Mutating a nanobody against a YqcC family protein

The target is a YqcC family protein from Gammaproteobacteria, possibly a single domain of it: MRRGVRLGELLLDLEAALRKAALWESQPPDPQALASTEPFCIDTLDFCQWLQFVFLPRMHEILDAGLPLPDKCAIAEMAEVHFAAVATSCDSVMQVLRRIDAVVAEKPGFPVRR

The starting nanobody, numbered sequentially along its chain like the target: QVQLVESGGALVQPGGSLRLSCAASGFDVGIYLIRWYRQAPGKEREWVAGMMAFLGLYSYEDSVKGRFTISRDDARNTVYLQMNSLKPEDTAVYYCNVLRRREYWGQGTQVTVSS

Here is the predicted structure of the unmutated complex.
Amino acid sequence: MRRGVRLGELLLDLEAALRKAALWESQPPDPQALASTEPFCIDTLDFCQWLQFVFLPRMHEILDAGLPLPDKCAIAEMAEVHFAAVATSCDSVMQVLRRIDAVVAEKPGFPVRR
Amino acid sequence: QVQLVESGGALVQPGGSLRLSCAASGFDVGIYLIRWYRQAPGKEREWVAGMMAFLGLYSYEDSVKGRFTISRDDARNTVYLQMNSLKPEDTAVYYCNVLRRREYWGQGTQVTVSS
Repeated sequence: MRRGVRLGELLLDLEAALRKAALWESQPPDPQALASTEPFCIDTLDFCQWLQFVFLPRMHEILDAGLPLPDKCAIAEMAEVHFAAVATSCDSVMQVLRRIDAVVAEKPGFPVRR
Repeated sequence: QVQLVESGGALVQPGGSLRLSCAASGFDVGIYLIRWYRQAPGKEREWVAGMMAFLGLYSYEDSVKGRFTISRDDARNTVYLQMNSLKPEDTAVYYCNVLRRREYWGQGTQVTVSS
């Protein structure tokens, strides 16, 4: 299975994990929060909002447009910082994020011999 | 082991240009959120520019948009801030920042814009 297909499945798993943990919002944030003065809304969105409204749409755009996949990703490390203070269970979200990092970190494959 | 070292700060005239460097070690600049901040005397540190290169995302504070450009050189593991059309209000100590398990900061480099 190609990295892009597996990554696409993991992005869906991330949405499902966020929904299951009650961390998925039905409405987008206030437009002013999305017009944040810090990069990528990190100052006005909590991390789960950032995953839902910045990370996931961007990753889907990369996959849908056929843009080059990143070679490396450290999204789980970012999540560890932010989830350390959360009282809710985040284990399934963290597991999906670690798998996303792992798939992204795989070396781009050469064509498989036939 | 994570280290960030800023350089390139100087005294420049208004309208001038300057390129700051942030040499990174202990991590790959292409896979983490990298930010430039600045702090003018007597003021709070403020965000200037940010890069999340693995997502192809680049962002700038409104007052520097169109004048400043954040970029990277993966071979040197270095982040740059190209500053054009410098103004006296750009005078500050500029800091490079990375978010990993925690925030890491460089020691800063002084930029002074004065005639």

All structures and outcomes here come from computational prediction, and none has been measured in an experiment.

If S59I is made in the starting design, binding to the target is likely to be poorer. Ser59, in the nanobody's CDR2, rests against the target's Pro39 and Phe40, and with isoleucine there the complex can no longer be modelled with confidence. A greasy side chain might seem a natural partner for those two rings, but there may be too little room for a branched one.

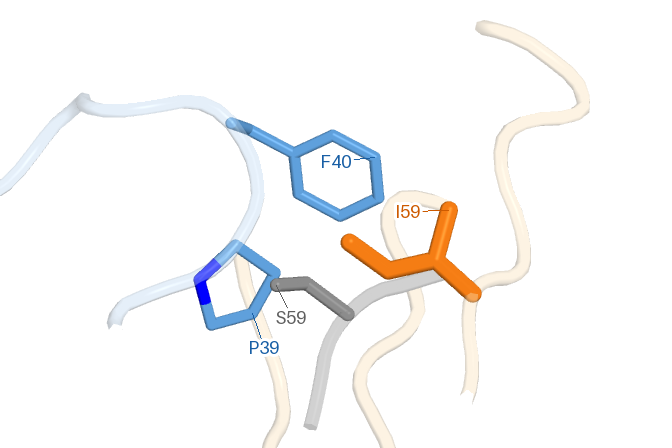
S59I beside the target's Pro39 and Phe40, with the old side chain in gray, the new one in orange and target residues in blue. Dashes in these pictures mark polar contacts in a single prediction; some don't hold up in repeat predictions, and the text doesn't count them.

R35K, in CDR1, gives a variant whose predicted binding is on par with that of the starting design. Arg35 forms a salt bridge with the target's Glu38 and lies against Pro39, and lysine does both as well. Either long, positive side chain seems to serve here. With nothing gained, arginine stays.

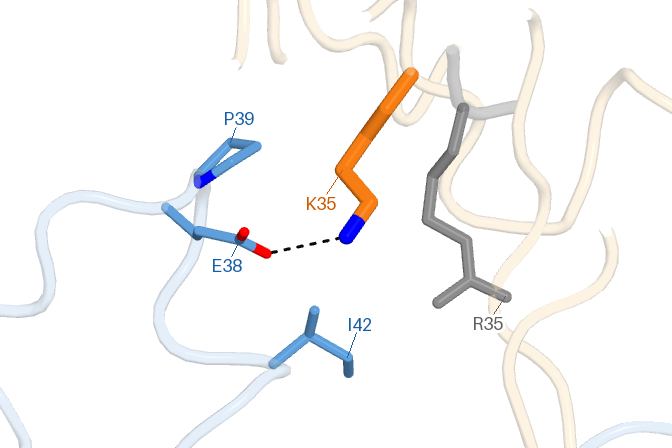
R35K with the target's Glu38, Pro39 and Ile42.

For L55S, the predicted change in binding is a decrease. The nanobody's Leu55, in CDR2, nestles among the target's Trp50, Phe55, Arg58 and Met59, all on helices, and its backbone hydrogen-bonds to Arg58. The serine variant has no reliable placement on the target. A small polar side chain probably leaves this largely hydrophobic pocket unfilled.

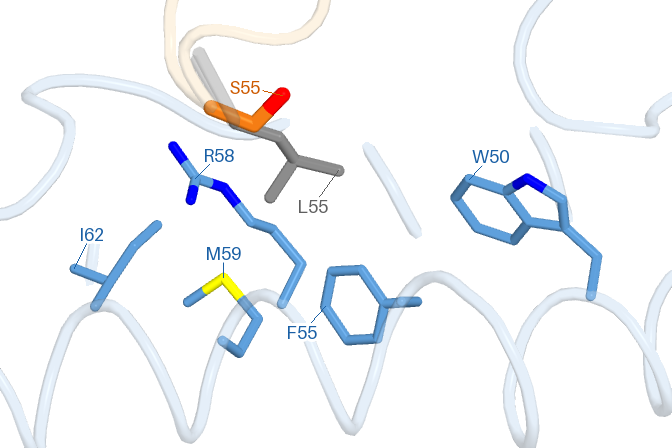
L55S laid onto the earlier design's pose, with the target's Trp50, Phe55, Arg58, Met59 and Ile62.

With L57Y, binding is likely to be poorer. Leu57, also in CDR2, lies against the target's Phe40 and Arg58. Tyrosine could in principle stack on either, yet the prediction settles on no convincing arrangement of the two proteins. Its long, rigid ring may not fit where leucine does.

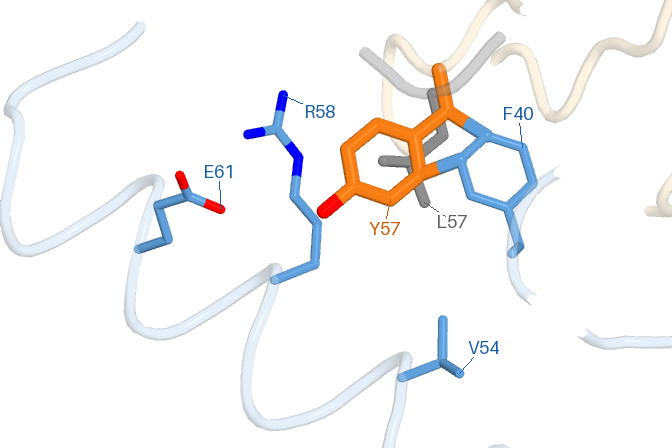
L57Y with the target's Phe40, Val54, Arg58 and Glu61.

The F54I variant is predicted to bind more weakly than the starting design. Phe54 in CDR2 presses on Cys73, in a loop of the target, and once it becomes isoleucine the binding position is uncertain. Both side chains are hydrophobic, which suggests that the reach or flat shape of the ring matters too.

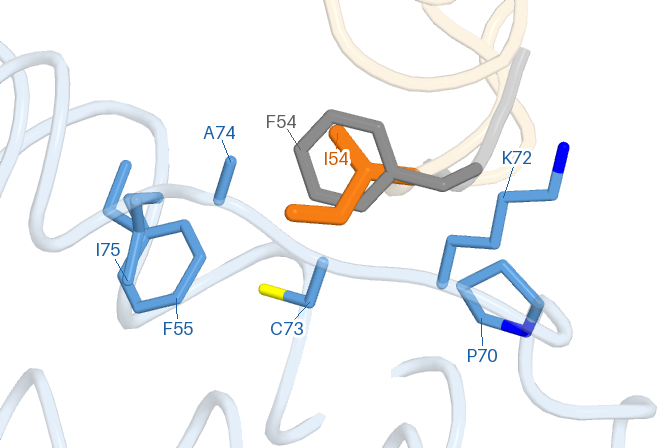
F54I with the target's Phe55, Pro70 and Lys72 through Ile75.

Combining R35I, F54Y and R101Q brings a decrease in predicted binding. These mutations remove the charge that pairs the nanobody's Arg35 with the target's Glu38, add a hydroxyl to the ring that touches Cys73, and neutralize Arg101 in CDR3, which has a salt bridge to the target's Glu77. No dependable complex emerges. Losing two charge pairs is a plausible cause, but the blame cannot be assigned to any one mutation.

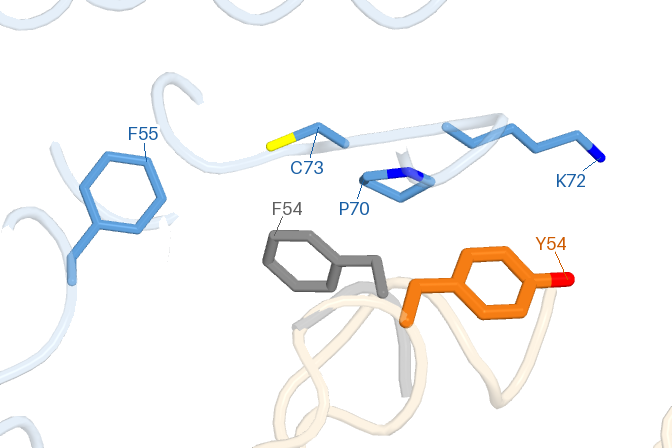
F54Y with the target's Phe55, Pro70, Lys72 and Cys73.

If L55F, L57F and L99R are made together, binding is likely to be poorer. Two rings replace the leucines that meet the target around Phe40, Trp50 and Arg58, while a charge replaces Leu99, a CDR3 residue with no consistent target contact. The model cannot place this variant confidently. Crowding in CDR2 would explain that, though Arg99 could also disturb the nanobody itself.

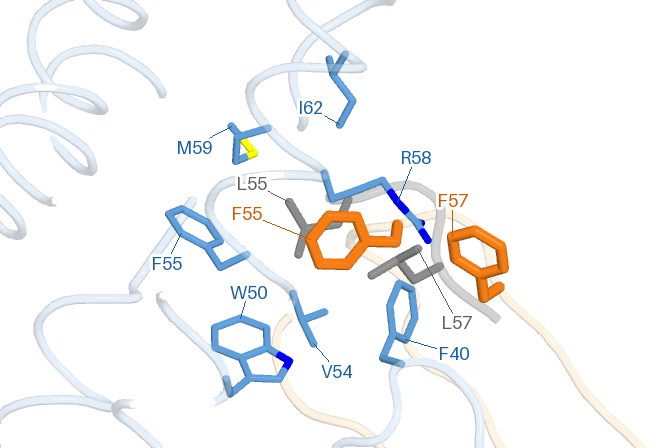
L55F and L57F with target residues including Phe40, Trp50, Phe55, Arg58 and Met59.

The L57V variant has weaker predicted binding than the starting design, and how it would sit on the target is unclear. Valine keeps leucine's hydrophobic character but is one carbon shorter and branches closer to the backbone. It may fall short of the target's Phe40 and Arg58, so avoiding bulk is apparently not enough at this position.

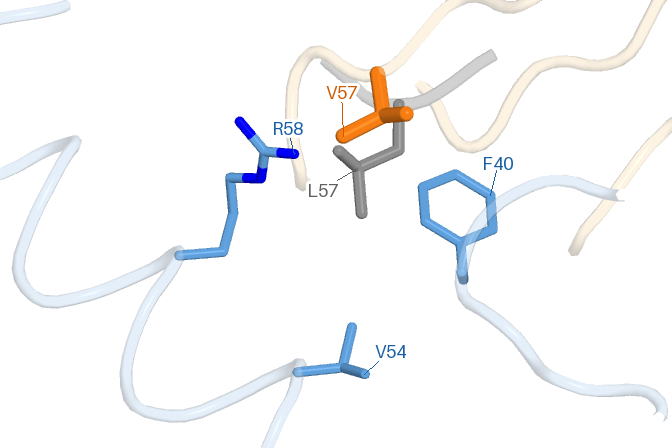
L57V with the target's Phe40, Val54 and Arg58.

For L57K, the prediction is a decrease in binding, again without a trustworthy model of the complex. Lysine gives up leucine's compact packing on the target's Phe40 and would bring a positive charge near Arg58. Taken with tyrosine and valine, this suggests a site that wants both leucine's shape and its nonpolar surface.

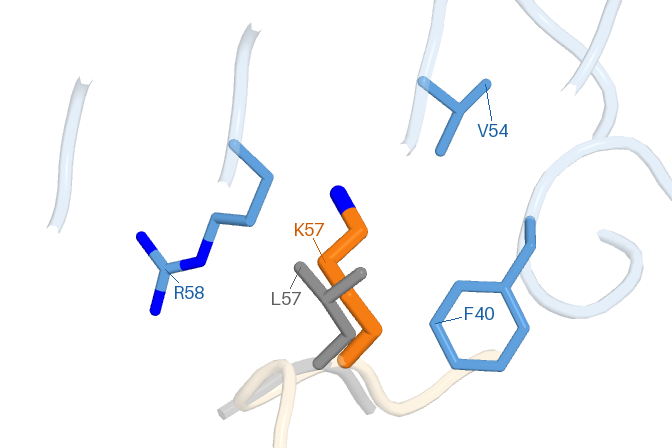
L57K with the target's Phe40, Val54 and Arg58.

With G30E, I31A and R100Y together, binding is likely to be better. In CDR1, Gly30 has no regular contact with the target, whereas Glu30 leans on the target's Asp71 and hydrogen-bonds to its backbone, despite bringing two negative charges close together. Ile31 touches Lys72, while the smaller Ala31 touches both Lys72 and Cys73. In CDR3, Tyr100 trades arginine's salt bridge with the target's Glu77 for a hydrogen bond and packing on the same residue.

A closer fit between CDR1 and the target's loop may underlie the gain, but the three contributions cannot be separated. All three mutations are carried forward, and this becomes the best design so far.

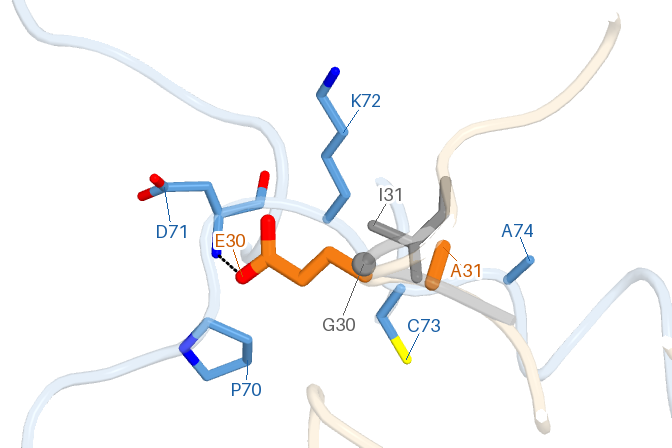
I31A and G30E along the target's loop from Pro70 to Ala74.

The F54Q variant is predicted to bind far more weakly than the best design so far. In that design, the nanobody's Phe54 covers the target's Pro70 as well as Cys73, and glutamine leaves the complex without a well-defined geometry. A flexible, polar side chain is probably a poor substitute on this nonpolar patch. Together with the isoleucine result, this points to a preference for the phenyl ring.

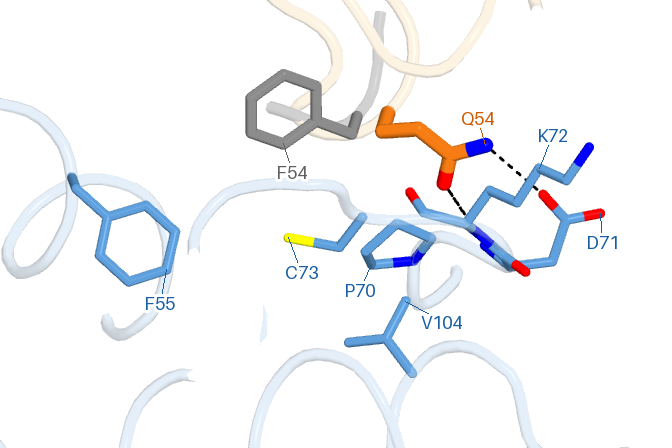
F54Q with the target's Phe55, Pro70 through Cys73, and Val104.

For A31E, the predicted change is a large decrease in binding. Ala31 sits against the target's Lys72 and Cys73, and although glutamate might be expected to pair with the lysine, no credible complex is found. The starting design accommodates isoleucine here, so charge may matter more than size. Glu31 would be pressed against the loop, near the nanobody's own Asp28 and Glu30 and the target's Asp71.

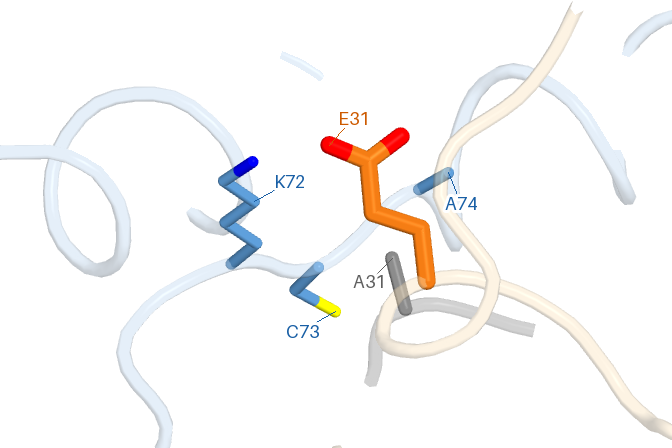
A31E with the target's Lys72, Cys73 and Ala74.

If G56Q is made, binding is likely to be better. Gly56 lies between the two CDR2 leucines and hydrogen-bonds through its backbone to the target's Arg58. Glutamine keeps that bond and adds another, to the backbone of the target's Pro68. The gain plausibly comes from reaching a new polar partner while leaving the neighboring hydrophobic contacts in place. Gln56 joins the best design so far.

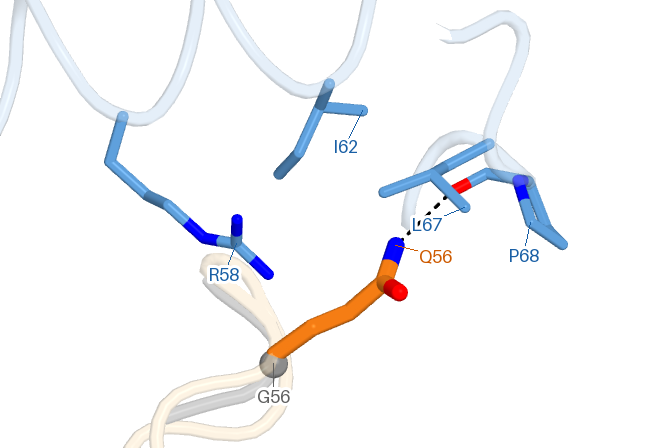
G56Q with the target's Arg58, Ile62, Leu67 and Pro68.

The R101Y variant comes out with weaker predicted binding than the best design so far. By this stage the nanobody's Arg101 lies along the target's Glu77 and Val81 and forms salt bridges with both Glu77 and Glu80. Tyrosine retains only the contact with Val81. This acidic stretch of helix appears to need a positive partner, which a neutral ring cannot supply.

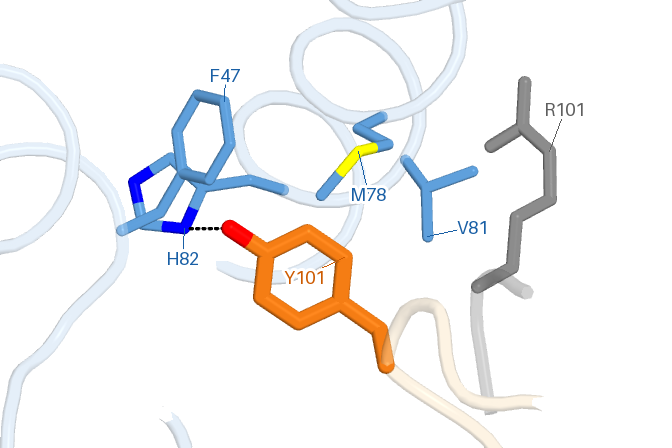
R101Y, with the old binder laid onto the new pose, beside the target's Phe47, Met78, Val81 and His82.

For L55Y, the prediction is a large decrease in binding. The nanobody's Leu55 still occupies the pocket formed by the target's Trp50, Phe55, Arg58 and Met59, and with tyrosine the model loses any firm sense of where the nanobody sits. Since serine also fares badly, the pocket probably calls for a medium-sized hydrophobic group, with little tolerance for a bulky ring tipped by a hydroxyl.

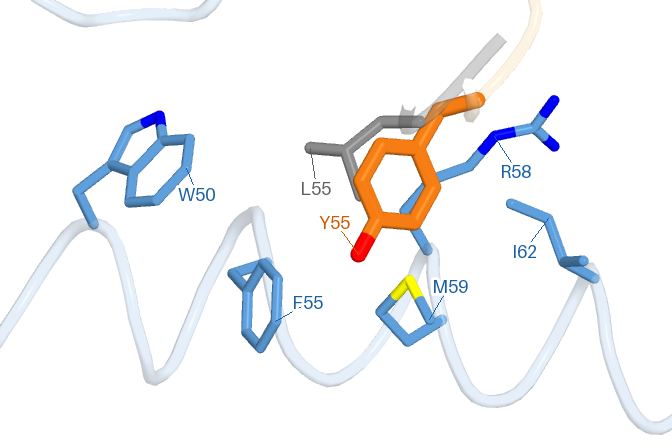
L55Y laid onto the earlier design's pose, with the target's Trp50, Phe55, Arg58, Met59 and Ile62.

With Y100K, binding is likely to be better. Tyr100 at this point only rests against the target's Glu77, while lysine forms a salt bridge with it. Elsewhere, the nanobody's Tyr32 gains packing on Glu77, and its framework residue Tyr37 loses a hydrogen bond to the target's Glu38. Restoring a positive charge beside the acidic helix is a likely source of the gain, though it does not show that lysine beats the original arginine. Lys100 is kept.

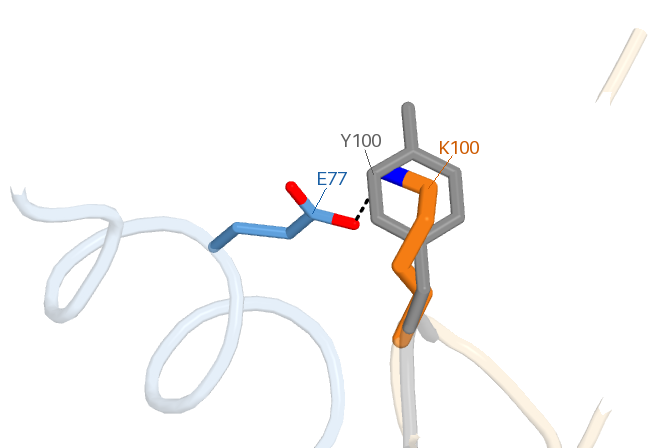
Y100K with the target's Glu77.

The best design overall carries G30E, I31A, G56Q and R100K relative to the start. It is predicted to bind far better than the starting nanobody, with moderate confidence in the modelled interface.

Its sequence is: QVQLVESGGALVQPGGSLRLSCAASGFDVEAYLIRWYRQAPGKEREWVAGMMAFLQLYSYEDSVKGRFTISRDDARNTVYLQMNSLKPEDTAVYYCNVLKRREYWGQGTQVTVSS

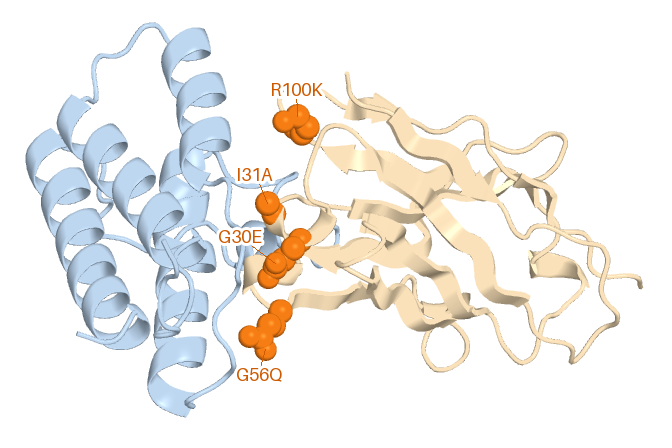
The whole final complex, with the target in pale blue, the nanobody in pale orange and the side chains that differ from the start as orange spheres.

What the predictions favor against this target is, first, a closely fitted hydrophobic CDR2. That means Leu55 in the pocket of the target's Trp50, Phe55, Arg58 and Met59, Leu57 against Phe40 and Arg58, and Phe54 over Pro70 and Cys73. Every replacement tried at these three positions lowers predicted binding. Between the leucines, Gln56 offers a useful hydrogen bond to the target's backbone at Pro68. The nanobody's Leu33 and Met52 also pack on Phe40, though neither is varied here.

Around that core, the predictions favor positive side chains at nanobody positions 100 and 101, facing the target's Glu77 and Glu80. In CDR1, they favor an uncharged residue such as alanine at 31, with Glu30 reaching the backbone of the target's Asp71, although those two arrive together and their separate worth is unknown. Arginine and lysine look interchangeable at 35 in the starting design, and in the final model Arg35 keeps only its packing on the target's Pro39.

The predictions argue against tyrosine or serine at nanobody position 55, a change of shape or charge at 57, replacing the ring at 54 with isoleucine or glutamine, isoleucine in place of the small Ser59, a negative charge at 31, and giving up the positive charge at 101.